User: How does an antibody grip a patch that mixes charged side chains, a little hydrophobic surface and bare glycine backbone? The target is the copper chaperone CopZ.

Target sequence: MKQQFSIEGMSCNHCAARVEETVSALDGVQKVKVNLKKANGTVKFDETKVQSEKICQAINGLGYKAEVI

Starting antibody Fv: VH: EVKLVESGGGLVQPGGSLSLSCAASGFTFSKHYMTWVRQPPGKALEWLALILSKKRKETTEYSASVKGRFTISRDNSQSILYLQMNALRAEDSATYYCTRFLGHTLYMLYWGQGTTLTVSS VL: DIQMTQSPASLSVSVGETVTITCRATKNIYYGLAWYQQKQGRSPQLLVYAANNLADGVPSRFSGSGSGTQFSLRINSLQSEDFGNYYCQHVLGFPLTFGGGTKLEIK

The two are predicted to dock like this:
Amino acid sequence: MKQQFSIEGMSCNHCAARVEETVSALDGVQKVKVNLKKANGTVKFDETKVQSEKICQAINGLGYKAEVI
Amino acid sequence: EVKLVESGGGLVQPGGSLSLSCAASGFTFSKHYMTWVRQPPGKALEWLALILSKKRKETTEYSASVKGRFTISRDNSQSILYLQMNALRAEDSATYYCTRFLGHTLYMLYWGQGTTLTVSS
Amino acid sequence: DIQMTQSPASLSVSVGETVTITCRATKNIYYGLAWYQQKQGRSPQLLVYAANNLADGVPSRFSGSGSGTQFSLRINSLQSEDFGNYYCQHVLGFPLTFGGGTKLEIK
């Protein structure tokens, strides 16, 4: 499954890298691409192992605000 | 068990230099961002400097208060974090902590015991 | 830069009371706030991350709340080991800044 997320609060490339690393570590996540300038990310994941809500929770845990779009 | 031990603090005259070190163990040091935070006696905490992981090319960030005077660096083979401090001033007198973050966040989960720098004439 | 303002600067309270400490950011920091506890002569310890998540081993009498620019740390049924200094910190960008602290003293 492929889902796009809005991600507010990222201010630099380190922020985008931390989001990618955090989301990639979730069991069931296959691919993550974060776009700093557009403030969004695309995640490919196995929906039987992880849900979009958990992906949002992981990003929010970094201090940002993530929503499915 | 994650362990961080700072050393190298002492008494220095204004304008002097001192190097702090932080010995790290219990984790894969090269994979983690590391930072220095200080606390003057009886005052609040102040973040000083950040160095990224080996994967992130060990890029550095500095607070304005120390930029140009302090240098953060790391030796990944020995698992040691350093802070080179030059042109020291009285306001640099503080306890200095090295910290490691919670996972890939910037929340400071692990702290050393601190090492104390006093700058006086 | 993002500045963090804590209030109150100090509190004198009795064991068993409930305490709320506040922290305000000069810019929207979303959920990117930590709370630290520092006991006399000790290193700081992380209590709360991402505004409302307790760090491992932190008692459930602690809770964090808020988002955006206004945040609170609540301590229910205060224990003798809870006295010390409390600091908030944002993680949205550099510099990372801390609040000025709140000293919690036994009455």

Reply: It has to match each kind of surface. At the start, the heavy chain faces CopZ's helices around H14, R18, E21 and L62, while the light chain covers the loops at G9 and G63. Numbering runs sequentially along each chain. Every structure and binding outcome here is predicted, and none is measured.

User: What does the first step, light G32D in CDR-L1, do?

Reply: It scores far below the starting design. The glycine forms a backbone-to-backbone hydrogen bond with CopZ G63, and with aspartate no reliable complex emerges. Such a close approach probably leaves little room for a side chain.

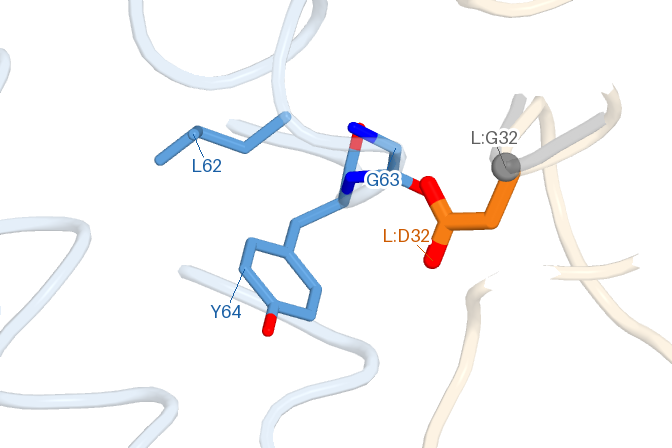
Light G32D laid onto the earlier pose near CopZ L62, G63 and Y64, with the old side chain gray, the new one orange and target residues blue. The close-ups each come from a single predicted structure, whose polar contacts are dashed; the text follows the consensus of the predictions, so the two can differ.

User: And heavy T105W, in CDR-H3?

Reply: The calculation disfavors it. Threonine rests against CopZ L62; tryptophan also reaches A58 and G61 and hydrogen-bonds to the A58 backbone. However, heavy Y33, L52 and R56 lose their packing against CopZ R18, H14 and A17, suggesting that the longer side chain shifts the heavy chain.

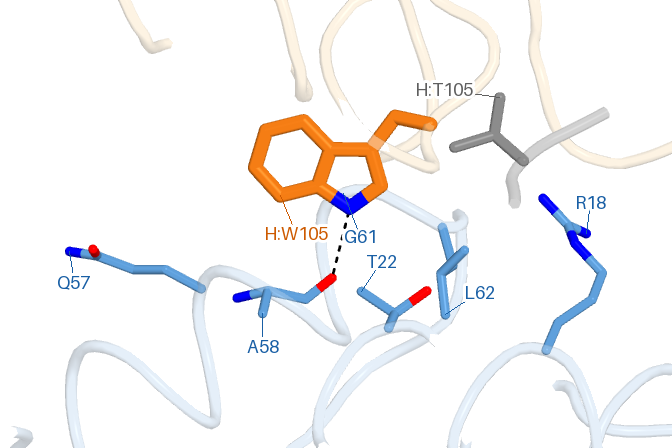
Heavy T105W with CopZ R18, T22, A58, G61 and L62.

User: What about heavy L106T together with Y107I?

Reply: The pair is predicted to bind far worse. In this stretch of CDR-H3, leucine lies against CopZ R18, while tyrosine covers L62 and hydrogen-bonds to the G61 backbone. The variant has no trustworthy placement. Smaller, beta-branched residues may cover these surfaces poorly, though neither mutation can be blamed individually.

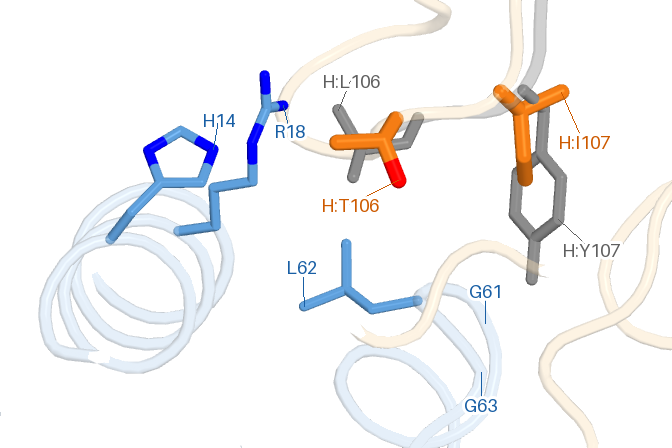
Heavy L106T and Y107I with CopZ H14, R18, G61, L62 and G63.

User: How does heavy R56E, in CDR-H2, fare?

Reply: It scores above the start and becomes the working design. Arginine touches CopZ A17 and forms a salt bridge with E21, whereas glutamate lies against H14 and hydrogen-bonds to it. Reaching the histidine may suit this position better than an exposed salt bridge, which must compete with water.

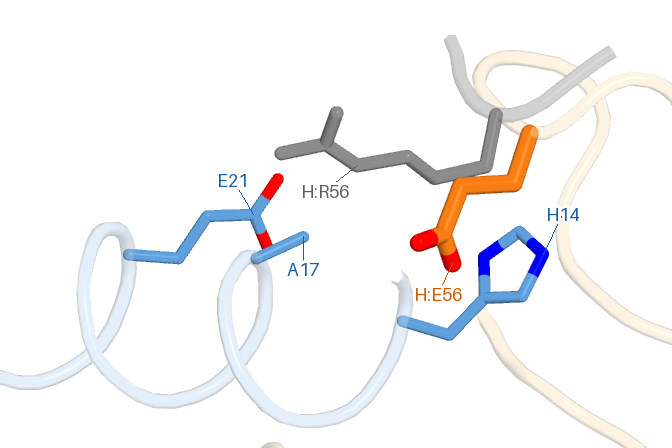
Heavy R56E with CopZ H14, A17 and E21.

User: Suppose the next step is heavy T105Q.

Reply: That is strongly disfavored by the calculation. Glutamine keeps the contact with CopZ L62 and adds G61, but heavy Y107 leaves L62 and heavy E56 leaves H14. As with tryptophan, a longer side chain seems to unsettle other contacts, so threonine stays.

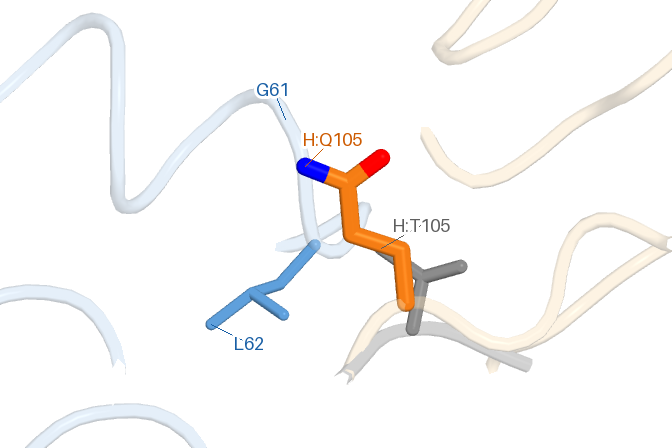
Heavy T105Q with CopZ G61 and L62.

User: What happens with light N53R, in CDR-L2?

Reply: Predicted binding is better, and the mutation joins the working design. Asparagine has no persistent contact with the target, while arginine hydrogen-bonds to the backbone of CopZ Q57. Its length probably lets it donate to a carbonyl that asparagine cannot reach.

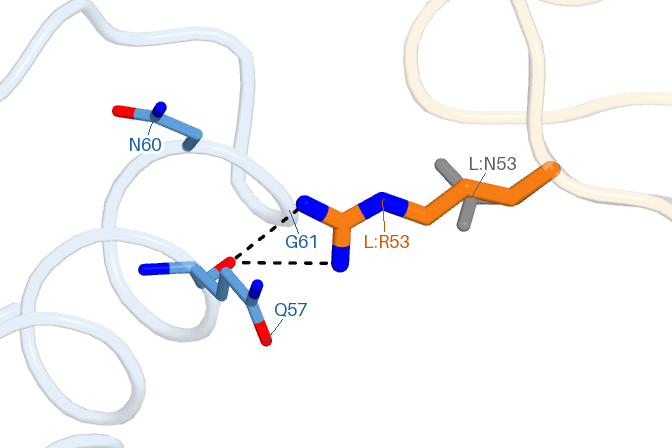
Light N53R with CopZ Q57, N60 and G61.

User: And heavy E56M?

Reply: It scores about level with the working design, so glutamate stays. In the current model, glutamate only grazes CopZ H14 and A17, and methionine settles against both. The earlier gain therefore seems not to require a negative charge or a hydrogen bond.

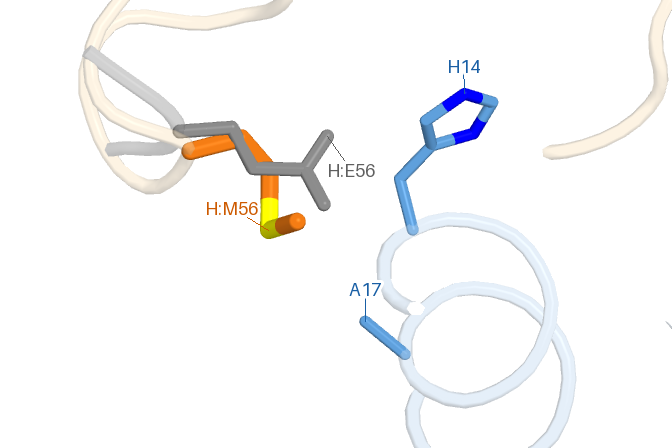
Heavy E56M with CopZ H14 and A17.

User: What of heavy Y33R combined with light F94I?

Reply: Together they score far below the working design. Heavy Y33, in CDR-H1, lies against CopZ R18, while light F94, in CDR-L3, has no lasting target contact. The variant cannot be placed reliably. An arginine facing R18 could be repelled, but losing the phenylalanine might also disturb the antibody's own packing.

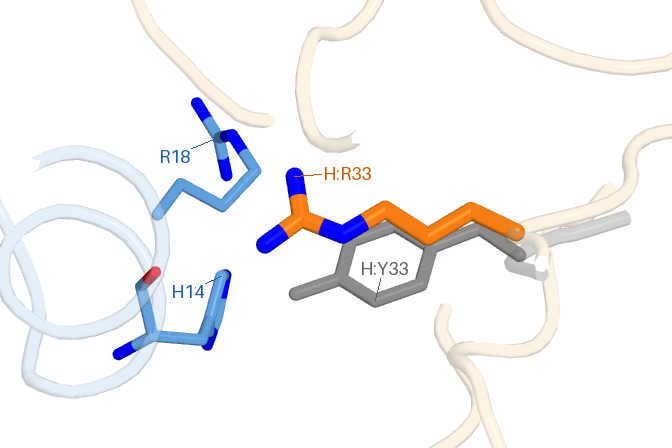
Heavy Y33R laid onto the earlier pose near CopZ H14 and R18.

User: How about heavy K55L with light Y31E?

Reply: The calculation strongly disfavors this combination. In CDR-H2, leucine gives up the lysine's salt bridge to CopZ E21, and heavy E56 ends up near that like charge. In CDR-L1, tyrosine spans CopZ N60, G63 and K65, whereas glutamate merely brushes N60 and G63. The backbone bonds from light positions 31 and 32 to G63 disappear, as does heavy Y107's contact with CopZ L62. The ring may hold that backbone pairing in place, but the two mutations' effects cannot be separated.

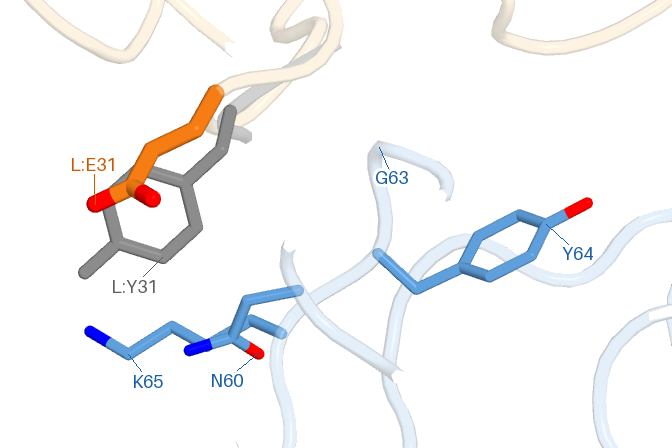
Light Y31E with CopZ N60, G63, Y64 and K65.

User: What does light L92F, in CDR-L3, do?

Reply: It is predicted to bind much worse. Leucine and phenylalanine both sit against CopZ G9 and Y64, so the contacts do not explain the drop. A rigid, flat ring may simply fit less well.

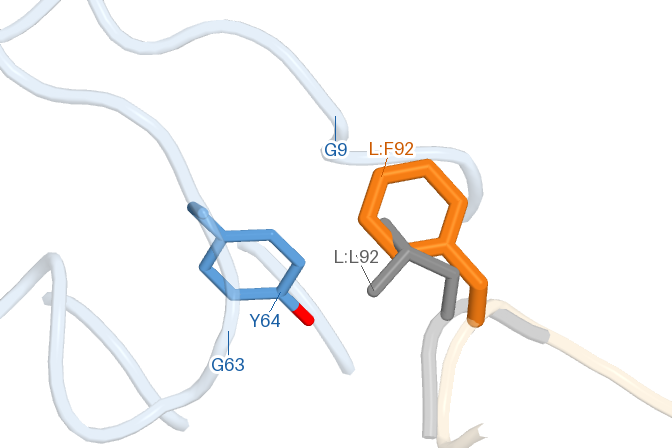
Light L92F with CopZ G9, G63 and Y64.

User: And heavy H104N together with Y107F?

Reply: The calculation favors the pair, and both enter the working design. Like histidine, asparagine makes a backbone hydrogen bond with CopZ R18 and lies against E21, but it adds a hydrogen bond to T22. Phenylalanine still covers CopZ L62, without the tyrosine's bonds to the G61 and G63 backbone. Heavy K55 also loses its salt bridge to E21. The new bond may outweigh these losses, although neither mutation can take the credit alone.

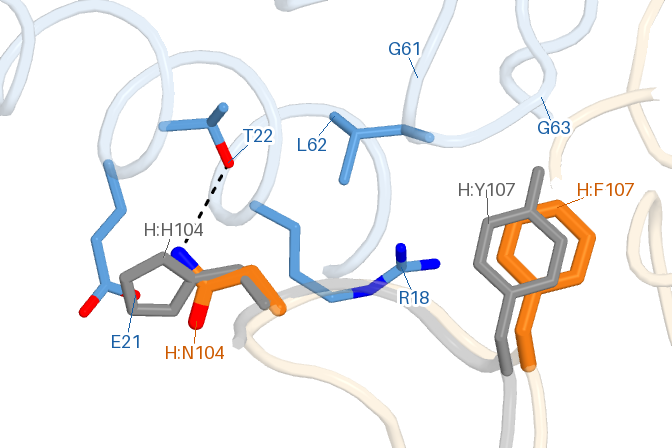
Heavy H104N and Y107F with CopZ R18, E21, T22, G61, L62 and G63.

User: What comes of heavy L52M, in CDR-H2?

Reply: Predicted binding is essentially unchanged, and leucine is kept. Both residues rest against CopZ H14, so either medium-sized hydrophobic side chain seems adequate for covering the histidine.

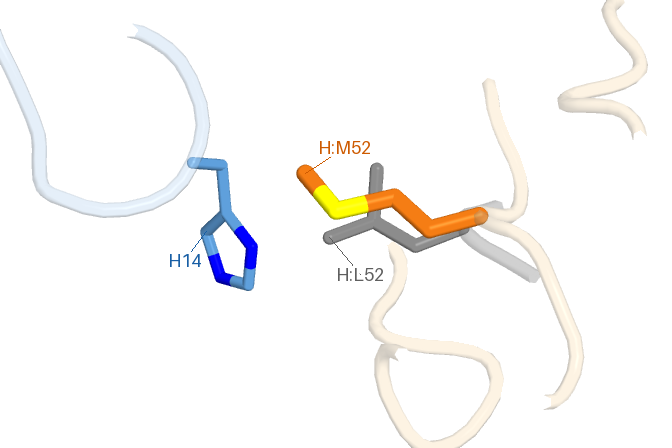
Heavy L52M with CopZ H14.

User: And heavy F101P, in CDR-H3?

Reply: It scores below the working design. Neither residue keeps in contact with the target, yet the interface shifts: heavy Y33 gains a hydrogen bond to CopZ R18, and heavy N104 leans onto R18 and trades packing against E21 for a hydrogen bond. Proline may alter the loop's shape, or the lost ring may have supported it.

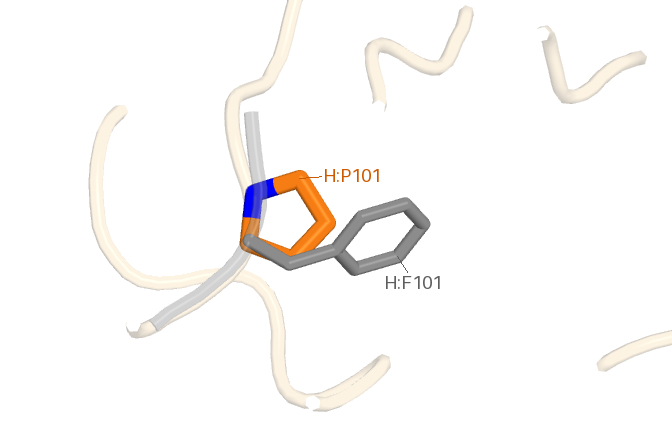
Heavy F101P, with no target residue near enough to draw.

User: What about heavy N104V with T105E?

Reply: This pair is predicted to bind worse. Valine touches CopZ R18 but loses asparagine's hydrogen bonds to R18 and T22 and its contact with E21. Glutamate, like threonine, meets L62. Heavy K55 regains its salt bridge to CopZ E21, while heavy E56 comes close to that same acid. The lost polar contacts or a charge beside leucine could each be responsible.

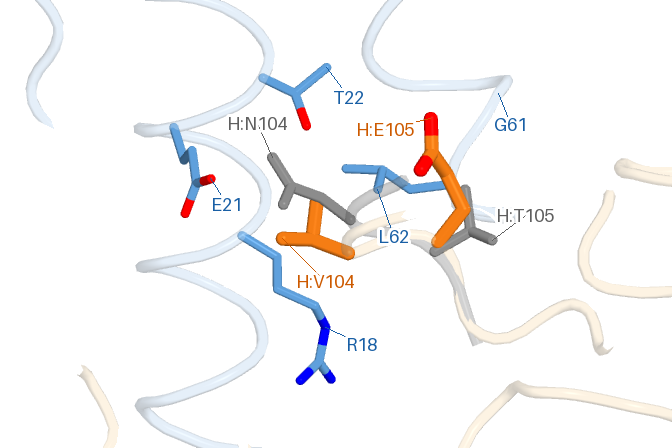
Heavy N104V and T105E with CopZ R18, E21, T22, G61 and L62.

User: How does light Y30A, in CDR-L1, compare?

Reply: It is disfavored by the calculation. Tyrosine stretches across CopZ E8, G9 and K65, while alanine touches only Y64. Light N28 picks up a hydrogen bond to E8, but heavy Y33 and N104 lose their packing against CopZ R18 and E21. The broad ring probably helps seat the whole antibody.

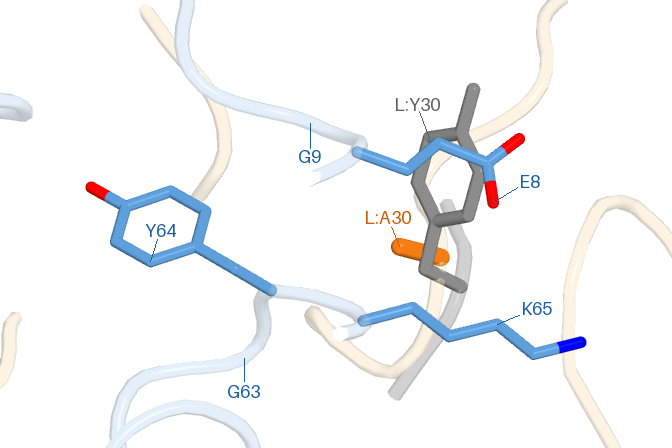
Light Y30A with CopZ E8, G9, G63, Y64 and K65.

User: And light G32W?

Reply: It scores far below the working design. The glycine's backbone bond to CopZ G63 gives way to a model with no dependable binding position. Aspartate and tryptophan share little chemistry, so crowding is the likeliest common explanation.

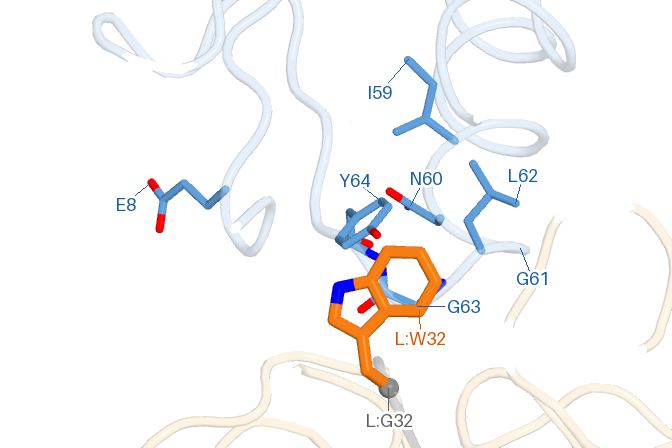
Light G32W laid onto the earlier pose near CopZ E8 and I59 through Y64.

User: Which design comes out best overall?

Reply: The one carrying heavy R56E, H104N and Y107F with light N53R. It is predicted to bind far better than the start, with a confidently modelled interface.

Final sequence: VH: EVKLVESGGGLVQPGGSLSLSCAASGFTFSKHYMTWVRQPPGKALEWLALILSKKEKETTEYSASVKGRFTISRDNSQSILYLQMNALRAEDSATYYCTRFLGNTLFMLYWGQGTTLTVSS VL: DIQMTQSPASLSVSVGETVTITCRATKNIYYGLAWYQQKQGRSPQLLVYAANRLADGVPSRFSGSGSGTQFSLRINSLQSEDFGNYYCQHVLGFPLTFGGGTKLEIK

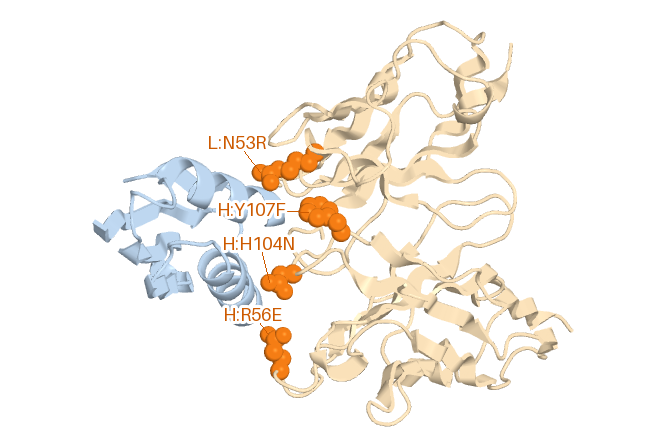
The final complex, with CopZ pale blue, the antibody pale orange and the changed side chains as orange spheres.

User: So what does CopZ want from a binder?

Reply: On the light chain, the predictions favor close backbone pairing with CopZ G63, through glycine at 32 and tyrosine at 31. They also favor tyrosine at 30 across CopZ E8, G9 and K65, leucine at 92 against G9 and Y64, and arginine at 53 reaching the Q57 backbone.

On the heavy chain, they favor compact T105 beside CopZ L62, and the pairing of polar N104 near T22 with aromatic F107 over L62. Heavy Y33 and L106 flank CopZ R18, though each is changed only alongside another mutation. Around CopZ H14 there is more freedom: leucine or methionine at heavy 52, and glutamate or methionine at heavy 56.

The predictions argue against adding a side chain at light 32, stripping the ring from light 30, placing phenylalanine at light 92, lengthening heavy 105, or putting proline at heavy 101.